Interviewer: The target is a YopX protein domain-containing protein from Enterococcus: MVPKFRAWDKHVKKIRKVTEIHFDDSLIYLKANNGKGYYCSFSDIELMQSTGLLNCETEDGKNVEGWEGDIADVGWSEQNGEFNSHRIILKSPFDYSTDEARWLIHAEYIIIRGNIYENPELLEQTNEN

The starting design is a 68-residue minibinder: MSIKEKMIELIENFDGDPKEFVKKMDEILKNASEEELKLYYPIIAAIKLYAIYDPSILEQALAKIYAN

Here is the predicted structure of the unmutated complex.
């Protein structure tokens, strides 16, 4: 399996595709949305690996891959019309806490709301009712 | 058998049918106490979410079970 990466560029404050990692020089090649590429040092970015979780959804129902640092709502419907939903940060497969793992085991959906770099506000206060 | 031994047997006998595998895993979960399950929830979640897409997860899960 070939690992897949994306990076948060700390200077431009954007998530970029990673297409090259140069270990000897400590450089990483990023691609912007317009297709132009540029090099950064490792200290200029936060690296995120694909988790391999392939059954996540966007809010509009598109199937998407889950990445480290994604903020996801995981939940299920109860028969009484209520549902349980819990917000987690996606991680490597074996890094979840016992509670997070229990929620994932029961989950009927995993909805990607954002990520910790672009949407940190999603982690601050989510109890509205 | 202990929950550890049941999980080892299930993983070692995986025959490539992930639906049947998950069904058997769910039966183990149903019949075990919360105290027995606490150590294994992260392993169980990893198996249920990823085994269809990446069978190597089962070898990693087995190694973690043996480490308990």
């Amino acid at each position: 399996m070939v690992p897949k990466f994306r990076a948060w560029d700390k200077h431009v404050k954007k998530i970029r595709k990673v297409t090259e990692i140069h270990f000897d020089d400590s450089l990483i090649y990023l691609k912007a949305n317009n297709g132009k590429g540029y090099y950064c040092s490792f200290s200029d970015i936060e690296l995120m690996q694909s988790t391999g979780l392939l059954n996540c959804e966007t809010e509009d129902g598109k199937n998407v891959e889950g990445w480290e640092g994604d903020i996801a709502d995981v939940g299920w419907s109860e028969q009484n019309g209520e549902f349980n939903s819990h917000r987690i940060i996606l991680k490597s497969p074996f890094d979840y806490s016992t509670d997070e793992a229990r929620w994932l085991i029961h989950a009927e959906y995993i909805i990607i709301r954002g990520n910790i770099y672009e949407n940190p506000e999603l982690l601050e206060q989510t109890n509205e009712n | 058998m202990s929950i550890k031994e049941k999980m080892i047997e299930l993983i070692e006998n995986f025959d490539g049918d992930p639906k049947e595998f998950v069904k058997k895993m769910d039966e183990i979960l149903k019949n075990a106490s919360e105290e027995e399950l606490k150590l294994y929830y992260p392993i169980i979640a990893a198996i249920k979410l990823y085994a269809i897409y990446d069978p190597s997860i089962l070898e990693q899960a087995l190694a973690k079970i043996y480490a308990n």

How does it sit?

Designer: The structures and outcomes here all come from comparing computed models, with nothing measured. The binder's third helix lies against a target helix bearing Ala101, Leu104 and Ile105, and reaches the target loops around Leu53 and Pro93. Its fourth helix gathers around target Phe94, and binder Glu34 forms a salt bridge with target Arg102. Each variant is compared with its parent, the best design so far.

Interviewer: Is arginine in place of binder Ala61 predicted to be enhancing, neutral or detrimental for affinity?

Designer: Strongly detrimental. Ala61, in the fourth helix, rests against target Phe94, and with arginine no reliable binding arrangement emerges. A long, charged side chain probably fits poorly beside that ring.

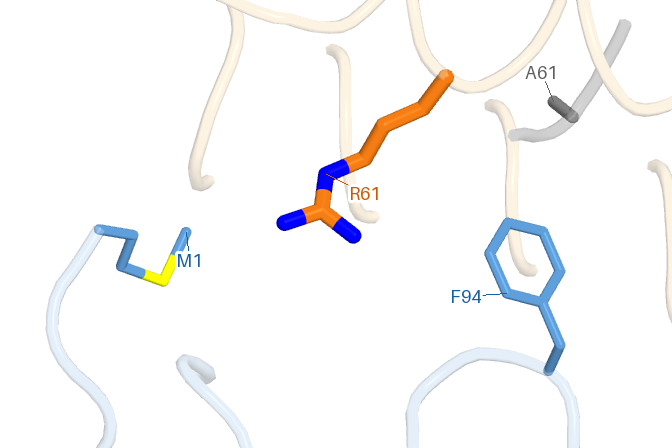
Arginine (orange) in place of binder Ala61 (gray), overlaid on the parent's pose, with target Met1 and Phe94 in blue. These views use one predicted model apiece and draw its polar contacts as dashes; the text follows the consensus of the predictions, so the two can differ.

Interviewer: Does leucine in place of binder Ala45 raise predicted binding?

Designer: It doesn't; it lowers it. Ala45, in the third helix, meets target Ala101 and Ile105. Leucine also reaches target Tyr96 and Leu104, but binder Leu49 loses target Leu104, suggesting that the bulk displaces a neighbour.

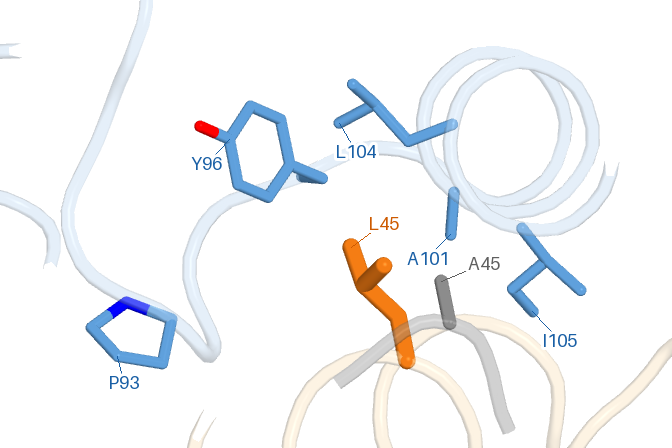
Leucine in place of binder Ala45, with target Tyr96, Ala101, Leu104 and Ile105.

Interviewer: Does tryptophan in place of binder Ala45 leave binding intact?

Designer: No, it impairs predicted binding. The ring adds target Leu53, Tyr96 and Leu104 to alanine's partners, but binder Leu49, Tyr50 and Tyr53 all lose packing. It may wedge the helix away.

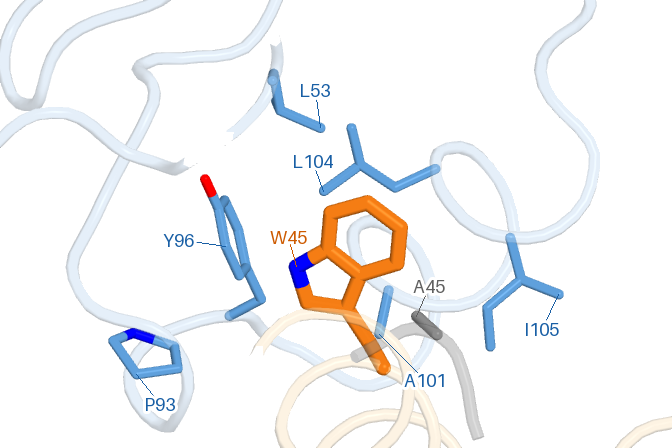
Tryptophan in place of binder Ala45, with target Leu53, Tyr96, Ala101, Leu104 and Ile105.

Interviewer: How would you categorise leucine in place of binder Ile57?

Designer: Sharply affinity-reducing, by prediction. Ile57, in the fourth helix, covers target Pro93 and Phe94, whereas the variant cannot be placed with confidence. Both side chains are hydrophobic and equal in size, so branching probably matters.

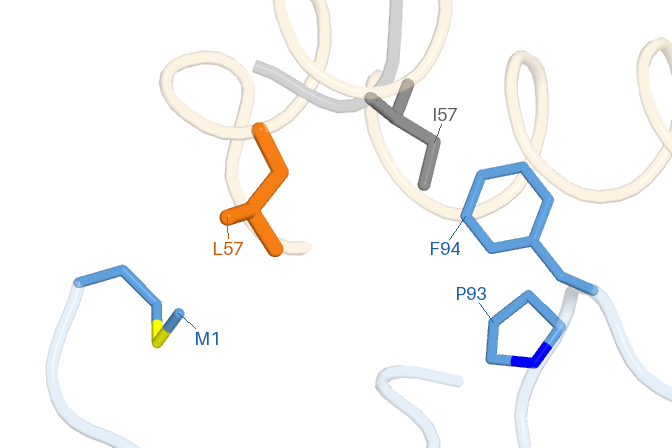
Leucine in place of binder Ile57, with target Met1, Pro93 and Phe94.

Interviewer: How does leucine in place of binder Tyr53 rank against the parent?

Designer: Below it in predicted binding. The tyrosine, ending the third helix, lies against target Leu54. Leucine only grazes that residue and target Met1, apparently lacking the ring's reach.

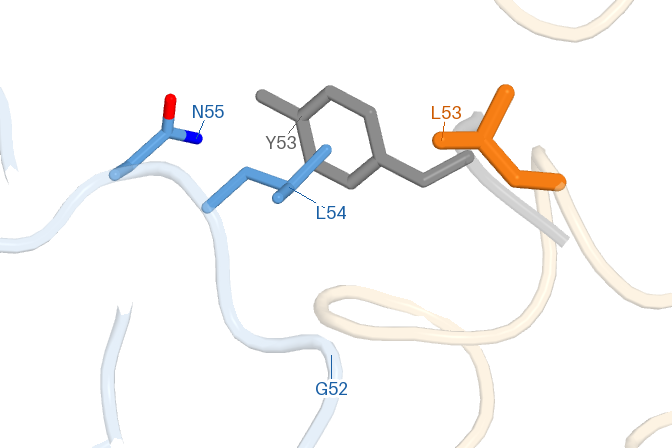
Leucine in place of binder Tyr53, with target Gly52, Leu54 and Asn55.

Interviewer: Classify the predicted effect of phenylalanine in place of binder Ala45.

Designer: Strongly detrimental. Alanine's fit against target Ala101 and Ile105 gives way to an uncertain complex. Together with leucine and tryptophan, this suggests room for only a small side chain.

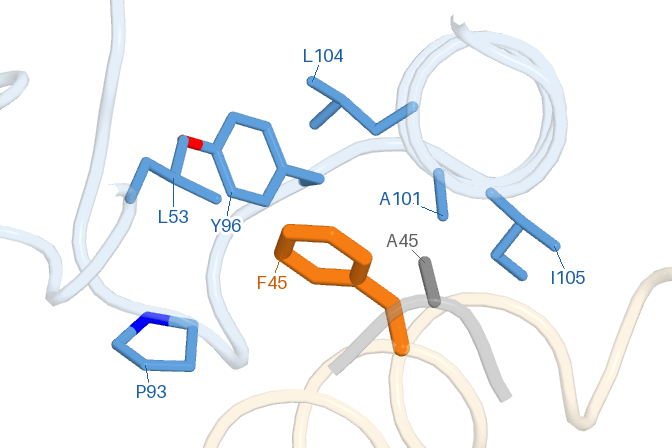
Phenylalanine in place of binder Ala45, with target Tyr96, Ala101, Leu104 and Ile105.

Interviewer: Do threonine in place of binder Tyr50, isoleucine in place of Gln60 and arginine in place of Ala61 together raise binding?

Designer: They don't; predicted binding falls steeply. In the parent, Tyr50 contacts target Gly52, Leu53 and Pro93, while the others meet target Phe94. The variant has no dependable placement. Arginine is damaging alone, so the other substitutions cannot be judged.

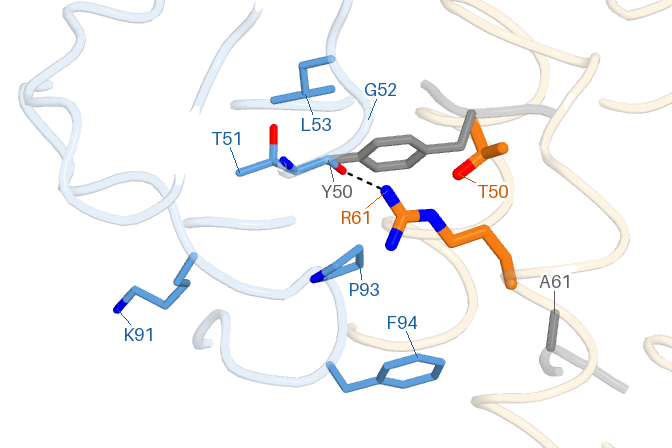
Threonine and arginine in place of binder Tyr50 and Ala61, with target Gly52, Leu53, Pro93 and Phe94.

Interviewer: Does lysine in place of binder Asp54 leave binding intact?

Designer: No, it weakens modelled binding. This loop position touches target Met1 either way, so the contacts don't explain the loss. The charge reversal may be responsible.

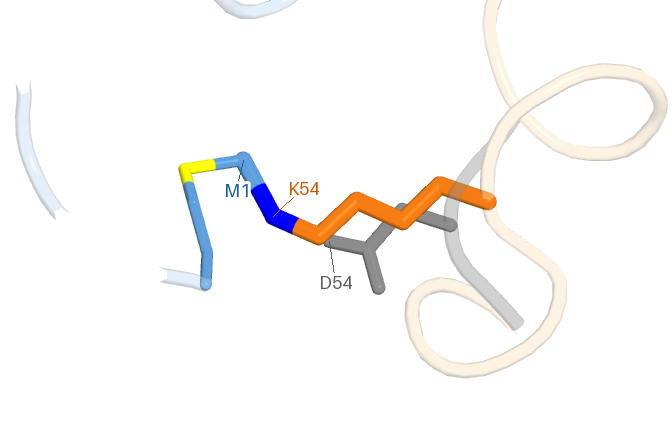
Lysine in place of binder Asp54, with target Met1.

Interviewer: Categorise methionine in place of binder Tyr50.

Designer: Strongly affinity-reducing in the prediction. Tyrosine spans target Gly52, Leu53 and Pro93, and with methionine no convincing complex forms. A flexible chain may be unable to bridge those loops as a flat ring does.

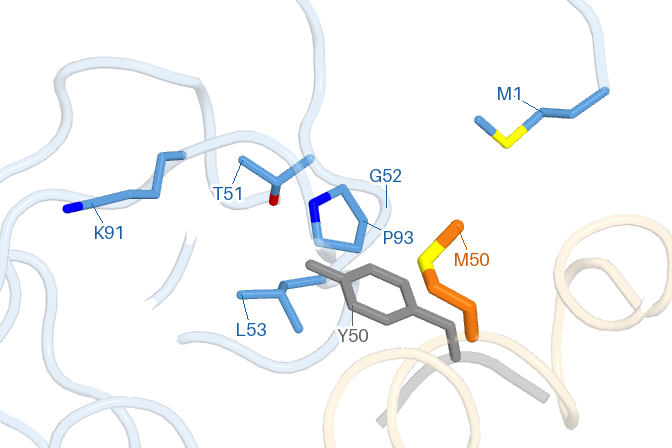
Methionine in place of binder Tyr50, with target Gly52, Leu53 and Pro93.

Interviewer: Where does a variant rank with phenylalanine in place of binder Lys48, isoleucine in place of Leu49 and tryptophan in place of Ile57?

Designer: Far below the parent in predicted binding. The original residues cover target Ile105, Leu53, Leu104, Pro93 and Phe94; the variant's position is unresolved. Position 57's sensitivity makes tryptophan a suspect, but its effect isn't isolated.

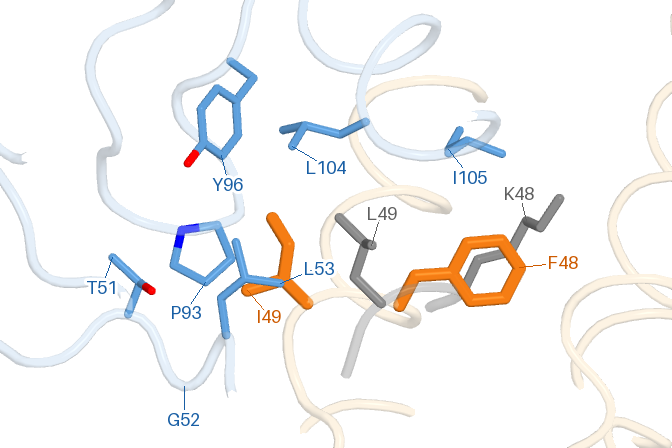
Isoleucine and phenylalanine in place of binder Leu49 and Lys48, with target Leu53, Leu104 and Ile105.

Interviewer: Classify the predicted effect of phenylalanine in place of binder Ile44.

Designer: Enhancing, so it is carried forward. Ile44, in the third helix, presses on target Ile105, which phenylalanine only brushes. However, binder Val22 and Met25 now meet that residue, and binder Lys48 hydrogen-bonds to the backbone of target Leu104. The benefit seems indirect, perhaps from the binder's helices settling differently.

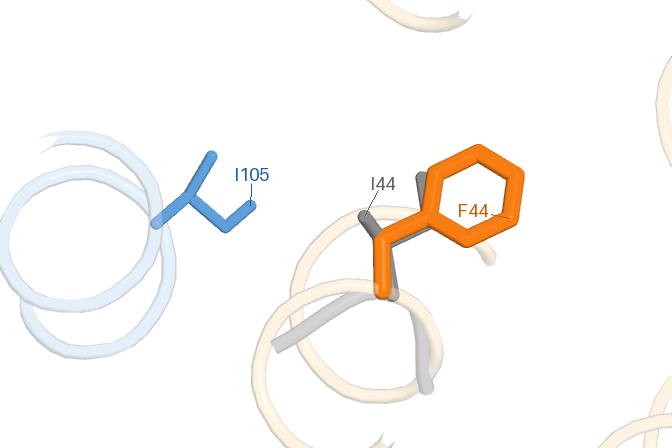
Phenylalanine in place of binder Ile44, with target Ile105.

Interviewer: Does asparagine in place of binder Leu49 raise predicted binding?

Designer: It does, and this becomes the parent. Leucine contacts target Leu53 and Leu104; asparagine keeps the former and hydrogen-bonds to the latter's backbone. Binder Tyr50 also gains a hydrogen bond to target Tyr96, while binder Phe44 settles onto target Ile105 and Ala45 leaves it. A small amide plausibly satisfies backbone that leucine can only cover.

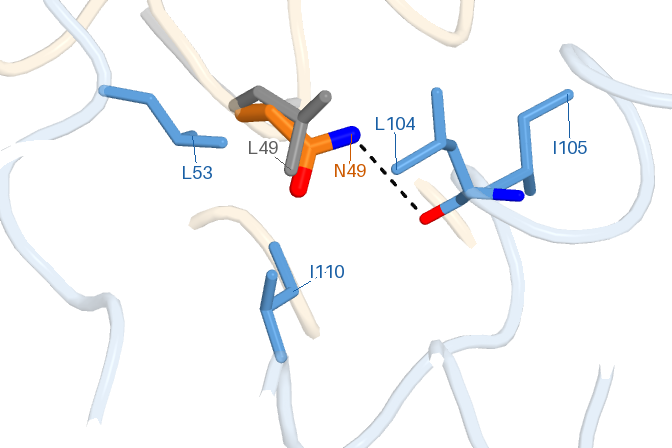
Asparagine in place of binder Leu49, with target Leu53, Leu104 and Ile105.

Interviewer: Does isoleucine in place of binder Tyr41 leave predicted binding intact?

Designer: Yes, essentially untouched, and tyrosine stays. Isoleucine retains this third-helix position's contacts with target Thr98, Arg102 and Ile105 and adds Ala101. Hydrophobic bulk seems sufficient here.

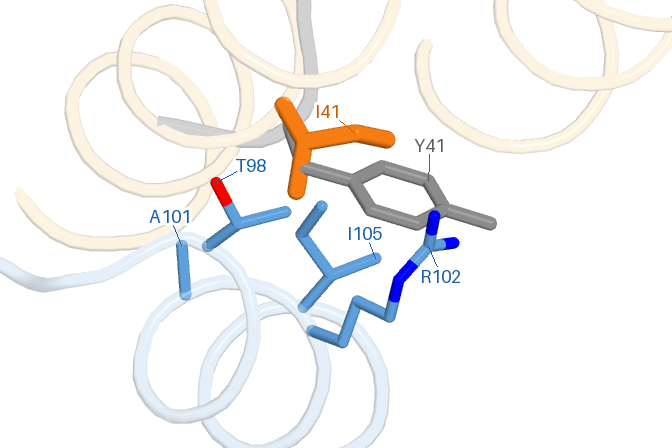
Isoleucine in place of binder Tyr41, with target Thr98, Ala101, Arg102 and Ile105.

Interviewer: Categorise aspartate in place of binder Lys48.

Designer: Severely affinity-reducing, as modelled. Lysine lies along target Ile105 and hydrogen-bonds to the backbone of target Leu104 and Ala107. Aspartate scarcely reaches the target, and binder Val22 and Met25 lose their hold on Ile105. Carbonyls at the end of the target helix probably favor a long, positive donor over a short acid.

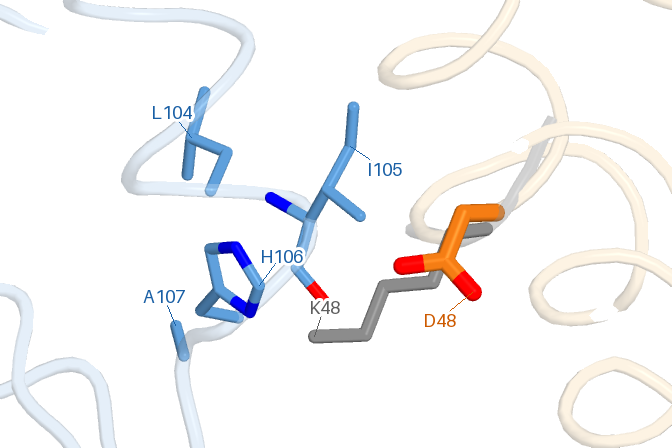
Aspartate in place of binder Lys48, with target Leu104, Ile105 and Ala107.

Interviewer: How does a variant rank with arginine in place of binder Lys6, glycine in place of Met25 and tyrosine in place of Pro42?

Designer: Above the parent in predicted binding, and all three are kept. Position 6, in the first helix, has no lasting target contact either way. Position 25, in the second, gives up target Ile105, while neighbouring Asp26 gains a hydrogen bond to target His106. Position 42 trades target Ala101 for Phe94. Aromatic packing or removing a helical proline could help, but no substitution can be credited alone.

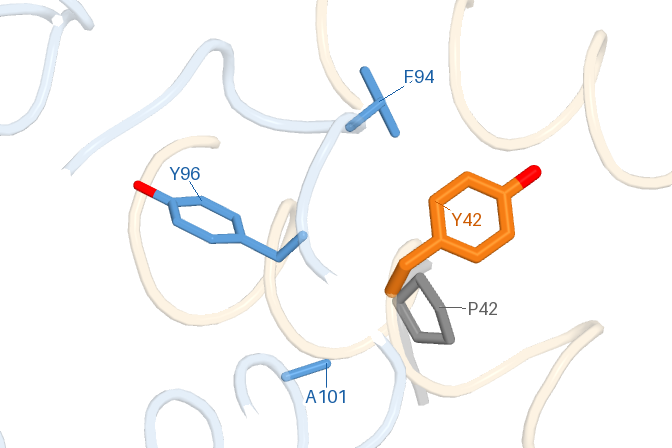
Tyrosine in place of binder Pro42, with target Phe94, Tyr96 and Ala101.

Interviewer: Classify the predicted effect of aspartate in place of binder Glu34.

Designer: Neutral, so glutamate stays. The shorter side chain loses the salt bridge to target Arg102 but also escapes the like charge of target Asp99. Those effects may cancel.

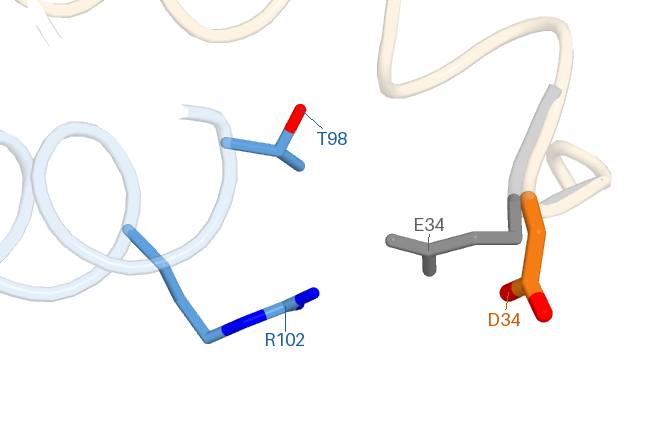
Aspartate in place of binder Glu34, with target Thr98 and Arg102.

Interviewer: Do isoleucine in place of binder Tyr41, phenylalanine in place of Tyr50 and histidine in place of Tyr53 raise predicted binding?

Designer: They don't; they lower it. Isoleucine again adds target Ala101, and histidine still meets target Leu54. Phenylalanine loses both packing and the hydrogen bond with target Tyr96. The missing hydroxyl is a plausible cause, though it isn't isolated.

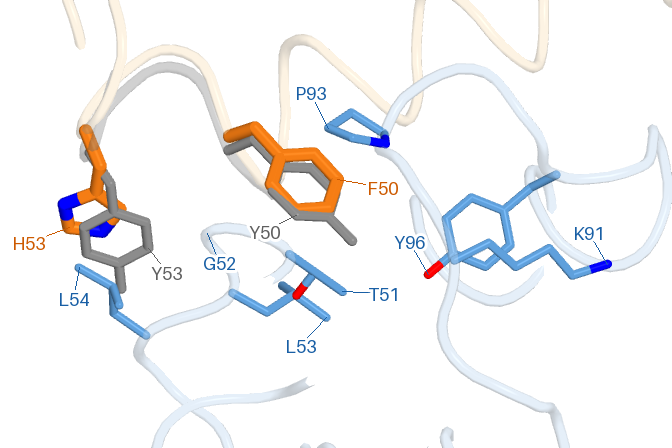
Phenylalanine and histidine in place of binder Tyr50 and Tyr53, with target Leu53, Leu54, Pro93 and Tyr96.

Interviewer: Do asparagine in place of binder Ile43, phenylalanine in place of Tyr53 and glycine in place of Gln60 leave binding intact?

Designer: No, they greatly impair predicted binding. In the parent, Ile43 skims target Phe94, Gln60 rests on it, and Tyr53 meets target Leu54. The variant finds no trustworthy fit. Asparagine and glycine might destabilise their helices, but the causes cannot be separated.

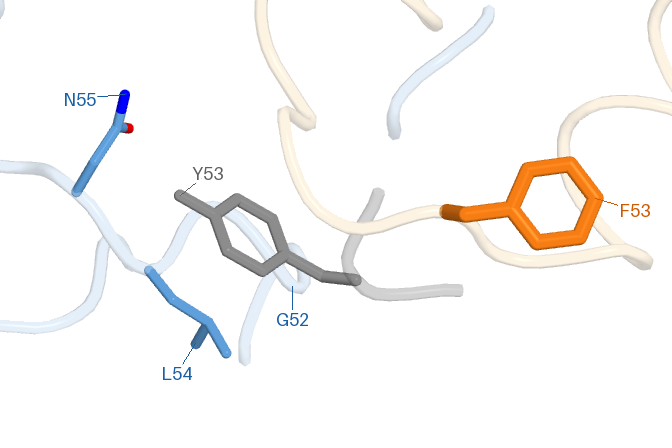
Phenylalanine in place of binder Tyr53, overlaid on the parent's pose, with target Gly52, Leu54 and Asn55.

Interviewer: Which design is best overall?

Designer: The one carrying Arg6, Gly25, Tyr42, Phe44 and Asn49, with a confidently modelled interface and predicted binding far above the start: MSIKERMIELIENFDGDPKEFVKKGDEILKNASEEELKLYYYIFAAIKNYAIYDPSILEQALAKIYAN

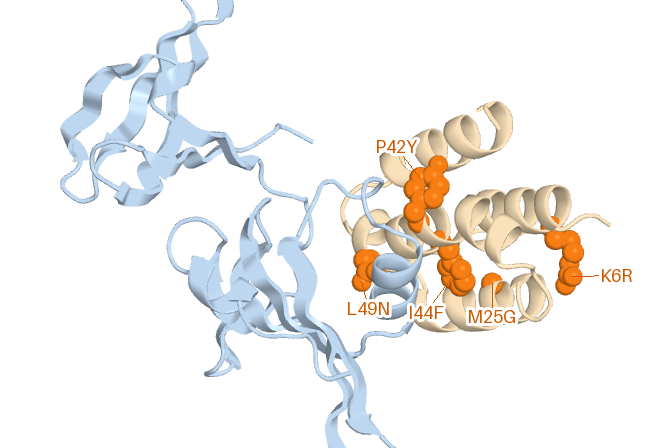
The final complex, with the target pale blue, the binder pale orange and side chains that differ from the start as orange spheres.

Interviewer: What does this target want from a binder?

Designer: The predictions favor close packing by the third and fourth helices, supported by hydrogen bonds. Along the target helix, they favor a small alanine at binder position 45, phenylalanine at 44, and tyrosine or isoleucine at 41, with binder Lys48 and Asn49 bonding to the backbone around target Leu104.

Against the target loops, they favor tyrosine at binder position 50, bonding to target Tyr96, and at 53, covering target Leu54. Target Phe94 suits binder Ile57 and a small Ala61. Binder Tyr42 joins them, though it is supported only in combination with Arg6 and Gly25.

They disfavor bulk at binder position 45, arginine at 61, leucine at 53 or 57, methionine at 50, and charge reversal at 48 or 54. A larger side chain that touches more of the target can still lower predicted binding when its neighbours lose their contacts.